Engineer: A tryptophan, the bulkiest of side chains, sits in the helical site on our target, a DUF6285 domain-containing protein from Pseudomonadales. The binder is a 77-residue minibinder.

Target sequence: MQDLPDNPALLASVEAFLRDEVMPQMEPAEAFRARVSANVLGMVRRHLEMASRDDGHDEREQLHQLTGKRGTLAGLTTEVCRLIAEGSLTPDNPRLRDYLWLTTLNKVAVDQPKYSGYRRAREEWTAYQSGFPKEY

Starting binder: MSLFELYFKKKRKTLVMLALLPGLSDIDSPPFKEFISDIAKEAKFLGYEFNEDDVKKLIKSVQDSPDSIKKIVELYL

Co-folded model of the target and the binder:
Amino acid sequence: MQDLPDNPALLASVEAFLRDEVMPQMEPAEAFRARVSANVLGMVRRHLEMASRDDGHDEREQLHQLTGKRGTLAGLTTEVCRLIAEGSLTPDNPRLRDYLWLTTLNKVAVDQPKYSGYRRAREEWTAYQSGFPKEY
Amino acid sequence: MSLFELYFKKKRKTLVMLALLPGLSDIDSPPFKEFISDIAKEAKFLGYEFNEDDVKKLIKSVQDSPDSIKKIVELYL
């Protein structure tokens, strides 16, 4: 059990320190380097927050349905790429399209959560999952 | 590979994934233009060659490709 500030909270504190205390004291080039560093920490923090909620379960389920295999996200993703390269999975497979939607939304959630198209797309995905799971 | 190179590599991969999903990537929409512009500003400030036209060309090449799914394979290599 993690009792004290957890890793996401520690990262958020360092992000805030870089943005609020360090950047204002630096020349523009160094301030910008600090901003990129804080942005990278934010990406790691958001990934850890996502993992603690889901641990990749939804992506692994989609990949299992595509490959018939269990394993790590990395191993299953490699298998999907192999199937695409050999022609066993094609763009007209609706399960491949569902997986591409889900993994892309999860990447944007980590990399650029403030992209306004992301929130709309996440809402559309959620509605799709609660409706009929047949077509996009 | 430097921190900044890794950062831009990760962002570029996400842009290619977005380009595979036309409903997510209206290249002319204000939100998407802001996303591209933010990345280009960061790259320019750090001295990397990366501009909005190169990003648009990349997106169009993925969207126009009959093999656009195979770009996913390139991203995981």
């Amino acid at each position: 059990m993690q009792d004290l500030p957890d890793n996401p909270a520690l990262l958020a504190s360092v992000e805030a320190f870089l943005r609020d205390e360090v950047m204002p004291q630096m020349e523009p080039a160094e301030a910008f380097r600090a901003r990129v560093s804080a942005n990278v920490l934010g990406m790691v923090r958001r990934h850890l927050e996502m993992a603690s909620r889901d641990d990749g379960h939804d992506e692994r389920e989609q990949l299992h349905q595509l490959t018939g295999k269990r394993g790590t996200l990395a191993g299953l993703t490699t298998e999907v790429c192999r199937l695409i390269a050999e022609g066993s999975l094609t763009p007209d497979n609706p399960r491949l399209r569902d997986y591409l939607w889900l993994t892309t939304l999860n990447k944007v959630a980590v990399d650029q959560p403030k992209y306004s198209g992301y929130r709309r797309a996440r809402e559309e995905w959620t509605a799709y999952q609660s409706g009929f799971p047949k077509e996009y | 590979m430097s921190l900044f190179e890794l950062y831009f590599k990760k962002k570029r991969k996400t842009l290619v994934m977005l380009a595979l999903l036309p409903g997510l990537s209206d290249i002319d929409s204000p939100p998407f233009k802001e996303f591209i512009s933010d990345i280009a500003k960061e790259a320019k400030f750090l001295g990397y060659e990366f501009n909005e036209d190169d990003v648009k060309k990349l997106i169009k090449s993925v969207q126009d490709s009959p093999d656009s799914i195979k770009k996913i394979v390139e991203l995981y290599l």

Analyst: That tryptophan is the target's W101. All structures and outcomes here are model predictions, not experimental measurements. At the start, the binder's first helix runs from target R33 and V36 across to V108 and D111. The following loop reaches target W101, the second helix meets target F32 and Y115, and the fourth lies by target C81, I84 and L100.

Engineer: What do the binder mutations E42F and I69L do?

Analyst: Computed binding goes down. Originally E42 rests against target F32, and I69 against target P91 and L100. The variant cannot be placed reliably, so there are no new contacts to explain the drop. The starting binder stays.

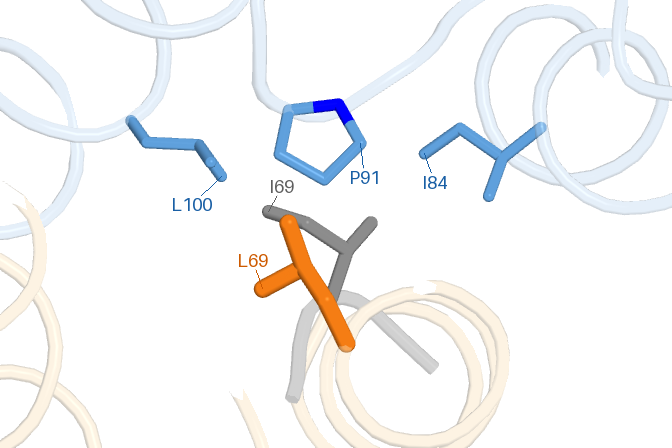
I69L near target I84, P91 and L100, with the old side chain gray, the new one orange and target residues blue. These views use one predicted model apiece and draw its polar contacts as dashes; only those that persist from model to model count as bonds in the text.

Engineer: What about F32D, F35L and K41R?

Analyst: That design is computed to be unfavorable, and its placement is uncertain too. Binder F32 and F35 both lie against target Y115, while K41 only grazes target F32. Removing those rings and adding a charge may weaken the nonpolar contact, but that is inference. We keep the start.

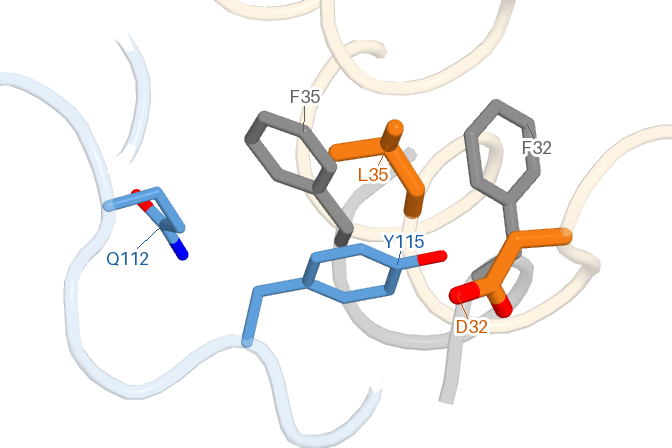
F35L and F32D laid onto the earlier pose, by target Q112 and Y115.

Engineer: And F4E with K10R?

Analyst: Computed binding goes up, making this the best design so far. F4 lay against target R33 and V36; E4 instead forms a salt bridge with R33, a natural partner for an acid. R10 keeps the lysine's salt bridge to target D111 and its contact with M43, and binder L3 gains target V36. The new charge pair is a plausible cause, though neither mutation is tested alone.

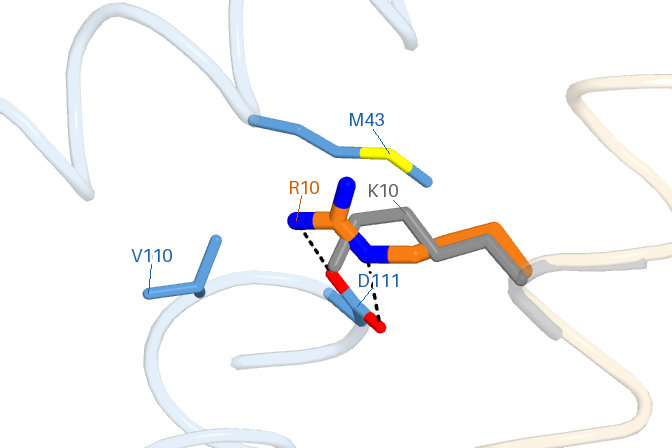
K10R beside target M43, V110 and D111.

Engineer: On that background, how do R10L, L18F, F32Y and V73L fare?

Analyst: They are computed to be unfavorable and are dropped. L10 still touches target M43 but cannot pair with D111, a likely cost. F18 leaves target T104 and V108 for Y115, G117 and Y118. Y32 keeps only faint contact with target Y115, and L73 trades target I84 for C81 and L100.

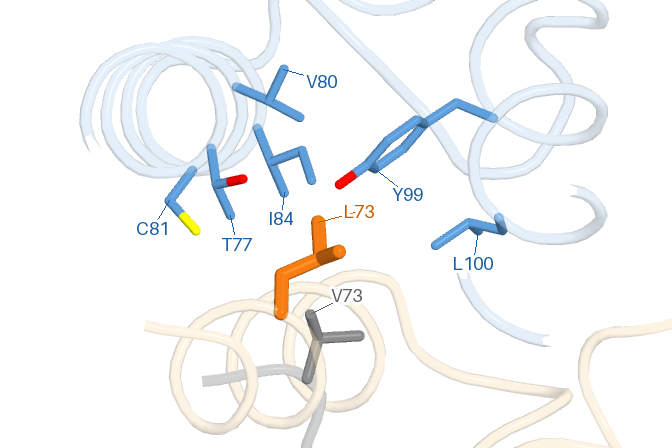
V73L near target C81, I84 and L100, with the old binder laid onto the new pose.

Engineer: Suppose we make L20Y, P31R, F35M and E42P.

Analyst: Computed binding goes down, so we discard them. Y20 sits more firmly on target L100, and R31 hydrogen-bonds to target S116, but its positive charge lands near target R120. M35 retains target Y115 while losing Q112. P42 still meets target F32, though proline can distort a helix. Repulsion and strain may outweigh the gains.

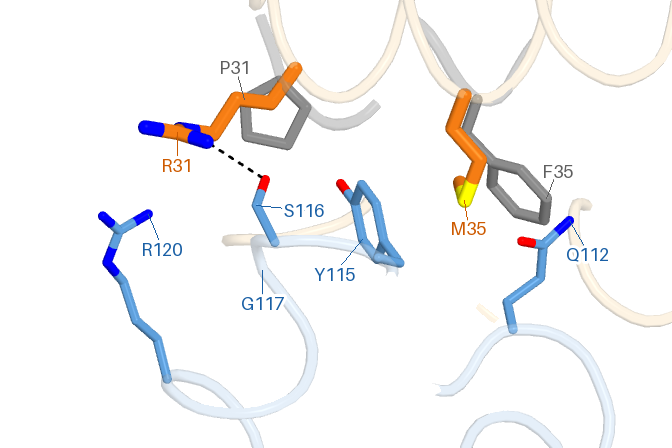
P31R and F35M near target Q112, Y115, S116 and R120.

Engineer: What happens with L18I and S37K?

Analyst: The pair is computed to be unfavorable and is not kept. I18 holds on to target V108 and swaps T104 for Y115. Binder position 37 has no lasting target contact either way. These small changes offer no clear explanation.

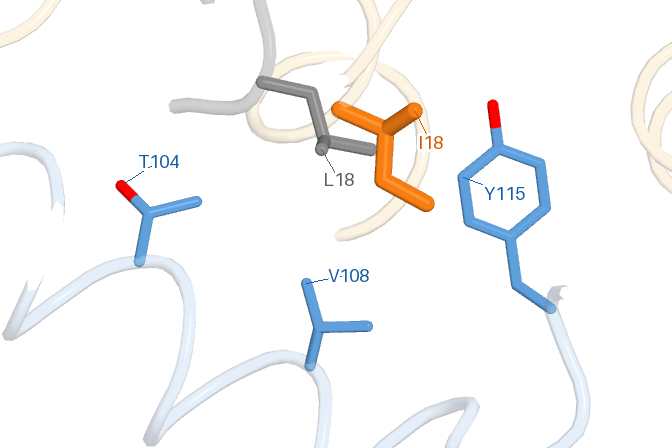
L18I among target T104, V108 and Y115.

Engineer: How about F35I, F50I and I69A?

Analyst: Computed binding goes up, and this becomes the best design so far. I35 keeps target Y115 and exchanges Q112 for G117, A69 still meets target P91, and position 50 stays off the interface. The binder also shifts: its E4 gains target V36 and its F8 gains target F32, while T14 loses a hydrogen bond to target D111. Smaller side chains may let it settle differently, but no single mutation can take credit.

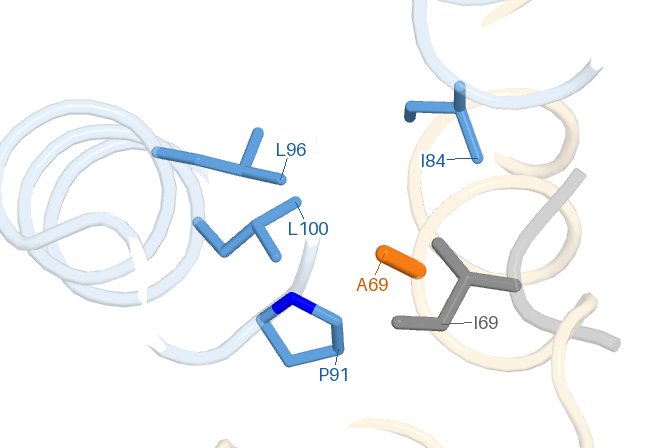
I69A near target P91, L96 and L100, with the old binder laid onto the new pose.

Engineer: From there, what do S25I and D54E give?

Analyst: Computed binding goes down sharply, so neither stays. Neither original residue has a lasting target contact, and afterward I25 only brushes target E124. Elsewhere, binder P22 loses its backbone hydrogen bond to target W101, and binder E34 loses its salt bridge to target R120. A bulkier, branched residue at 25 might disturb the loop.

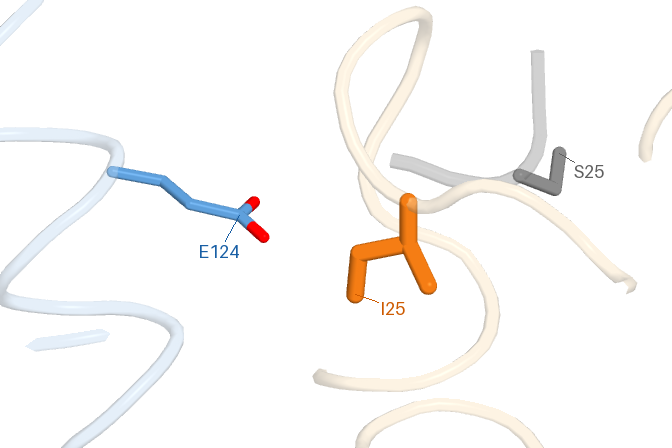
S25I beside target E124.

Engineer: And E4W, R10V, P22D and E34Q together?

Analyst: They are computed to be strongly unfavorable, with no dependable placement, and are set aside. The new side chains cannot make the salt bridges from E4, R10 and E34 to target R33, D111 and R120. The proline lying against target R97 and L100 also goes. Any of these losses could contribute.

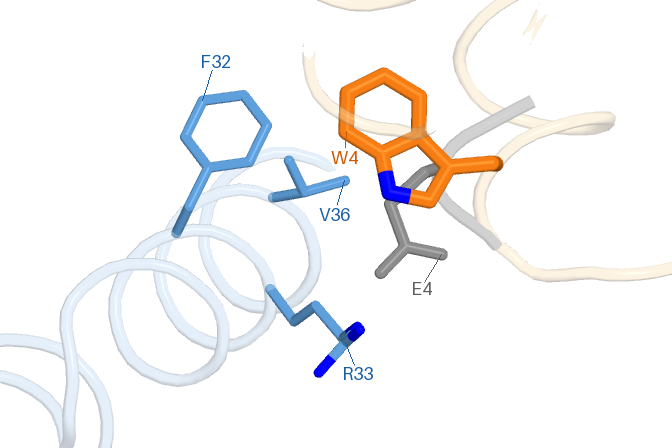
E4W near target F32, R33 and V36.

Engineer: What of K11V, L21F, I27M and K70S?

Analyst: Computed binding goes down steeply, and the best design so far stands. Beforehand, K11 hydrogen-bonds through backbone with target Q112, L21 nestles against target W101 and T104, and K70 touches target I84; I27 has no steady partner. A ring at 21 might crowd the tryptophan, but the variant's position is too uncertain to tell.

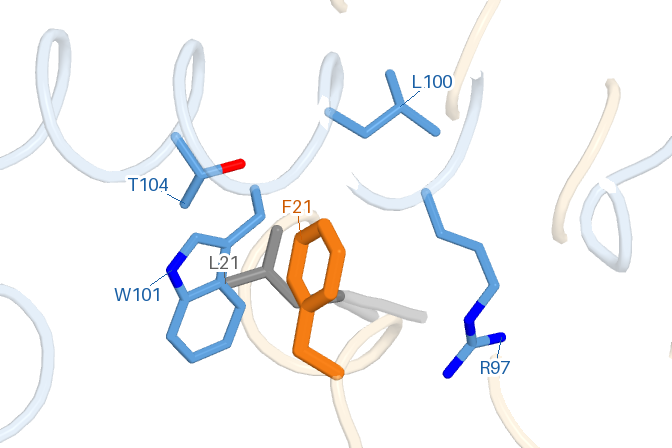
L21F near target L100, W101 and T104.

Engineer: Consider L3H, G23D and L77Y.

Analyst: This design is computed to be highly unfavorable, so we leave it. H3 hydrogen-bonds to target S37 but gives up the leucine's nonpolar contacts with V36 and V40. D23 puts a negative charge beside target E124. Those costs seem to exceed what Y77 adds by touching target C81 and hydrogen-bonding to Y99.

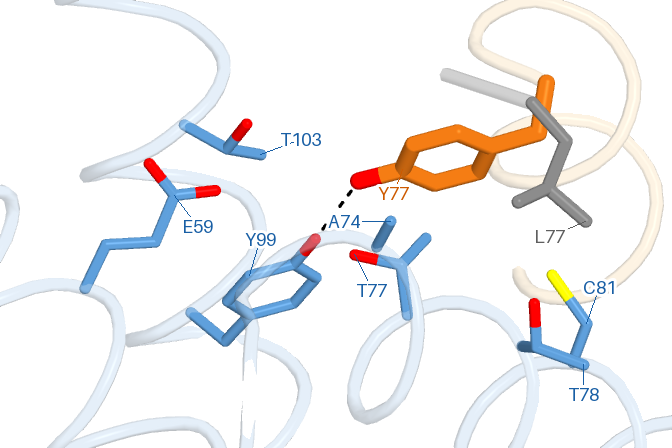
L77Y near target T77, C81 and Y99.

Engineer: What if G23S accompanies S25I?

Analyst: Computed binding goes down a long way, and both are dropped. Position 23 loses its light touch on target R97. I25 reaches target W101, but binder P22 loses target L100 and its backbone hydrogen bond to W101. That bond disappears in both designs containing S25I, which suggests the isoleucine unsettles the loop, although it never appears alone.

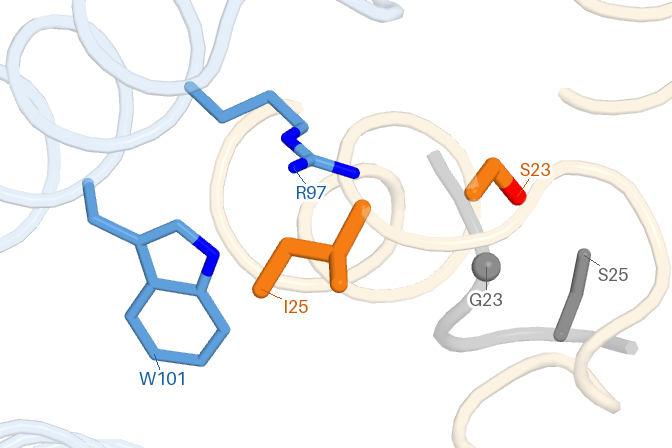
G23S and S25I near target R97 and W101, with the old binder laid onto the new pose.

Engineer: How do R10Y, K11P, I35V and Y76F compare?

Analyst: They are computed to be very unfavorable, and no trustworthy pose emerges, so nothing carries forward. Y10 lacks the charge for target D111, and P11 could kink the first helix. V35 shortens the side chain facing target Y115 and G117, while F76 lacks the hydroxyl for hydrogen-bonding to target T104. Their effects cannot be separated.

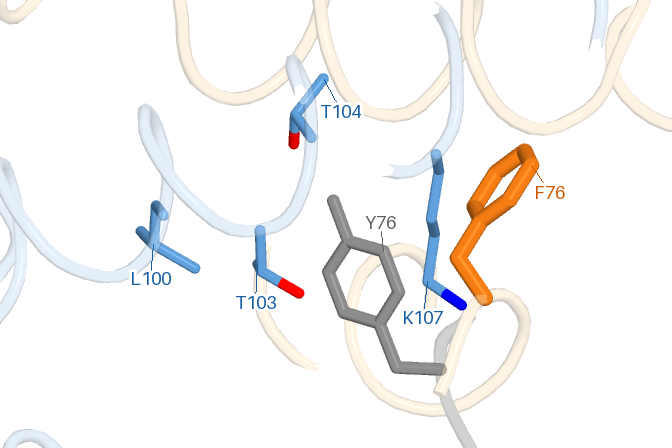
Y76F laid onto the earlier pose, by target T103, T104 and K107.

Engineer: And L24A, D38M, A69S and E74D?

Analyst: Computed binding goes down heavily, leaving the best design so far unchanged. A24 no longer reaches target W101. M38 still touches target Y115 but loses the aspartate's hydrogen bond. S69 only skims target I84 and P91, and D74 loses a faint contact with target C81. Each mutation gives something up, so the cost may be shared.

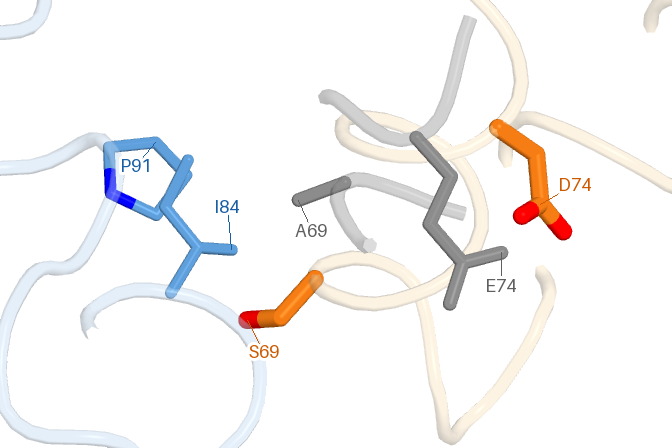
A69S and E74D near target I84 and P91, with the old binder laid onto the new pose.

Engineer: What comes of F8V, L24Y and I72K?

Analyst: That combination is computed to be strongly unfavorable and is not adopted. V8 loses target F32, and K72 loses target L100. Y24 leaves target W101 for glancing contacts around R120 and E124. The likely problem is lost hydrophobic contact, which a shorter, larger or charged replacement can each cause.

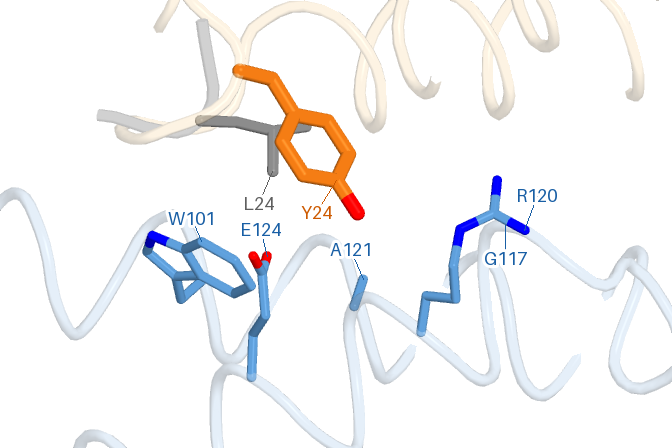
L24Y near target W101, R120, A121 and E124.

Engineer: What about T14D, L18I, L75G and Y76L?

Analyst: Computed binding goes up, and we carry this forward as the best design so far. D14 keeps the threonine's hydrogen bond to target Q112, despite sitting near the negative D111. I18 retains target V108 and Y118 but loses Y115. G75 grazes target K107, and L76 gives up the tyrosine's contacts with target T103, T104 and K107.

Those changes hardly explain a gain. It may come from the loop, where binder L21 adds target L100, and L24 adds target W125 and Y128. L18I also appeared in an unfavorable design, so its own effect is unresolved.

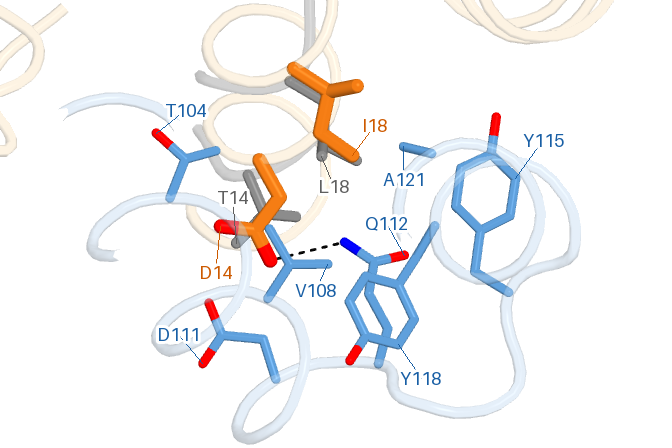
L18I and T14D near target V108, D111, Q112 and Y118.

Engineer: On top of that, what do L3V, Y7S and L24I do?

Analyst: Computed binding goes down markedly, so they are left out. V3 keeps only target V40. S7 loses the tyrosine's hydrogen bond to target N39 and its broad contact with V36, V40 and M43. I24 keeps target W101 and gains A121, but loses E124, W125 and Y128. Both regions appear less well filled.

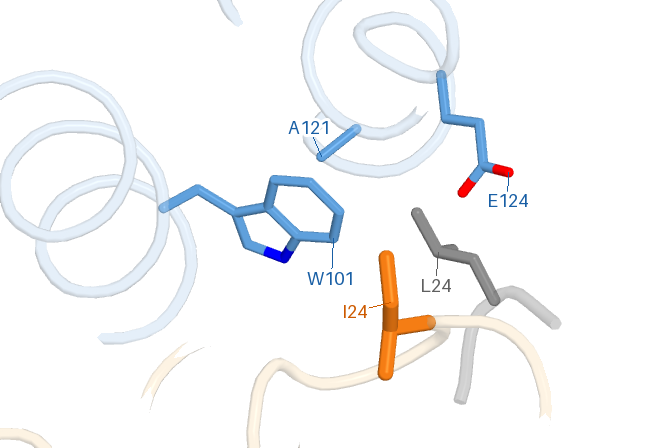
L24I near target W101, A121 and E124, with the old binder laid onto the new pose.

Engineer: Which design is best overall?

Analyst: The one carrying F4E, K10R, T14D, L18I, F35I, F50I, I69A, L75G and Y76L. It is computed to be far more favorable than the start, with a confidently predicted interface.

Its sequence: MSLEELYFKRKRKDLVMIALLPGLSDIDSPPFKEIISDIAKEAKFLGYEINEDDVKKLIKSVQDSPDSAKKIVEGLL

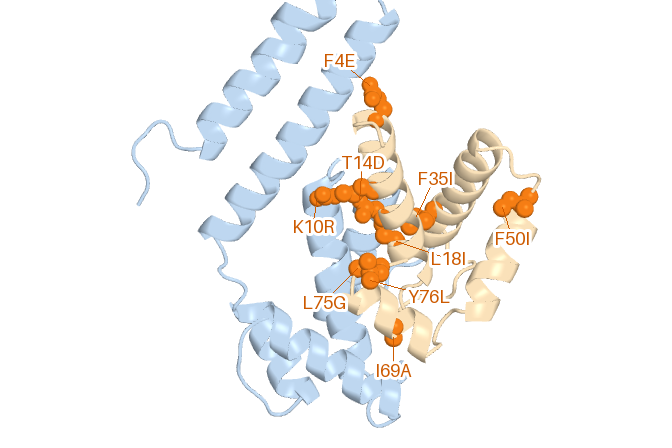
The final complex, with the target pale blue, the binder pale orange and side chains that differ from the start as orange spheres.

Engineer: So what does this target want from a binder?

Analyst: Mutations came in groups, so individual preferences are inferences. The predictions favor hydrophobic cover: binder L3 and Y7 over target V36 and V40, F8 against target F32, an aliphatic residue at 18 on target V108, and I72 and V73 around target L100 and C81. At target W101, they favor binder leucines at 21 and 24, with P22 providing a backbone hydrogen bond.

They also favor complementary charges: acids at binder positions 4 and 34 for target R33 and R120, and a base at 10 for target D111. Binder Y7 and D38 add hydrogen bonds to target N39 and Y115.

The predictions argue against neutralizing those charges, shrinking the hydrophobic anchors on the first helix, or replacing the binder's G23, L24 and S25. Like charges near target R120 or E124 are also best avoided, although one is tolerated beside target D111.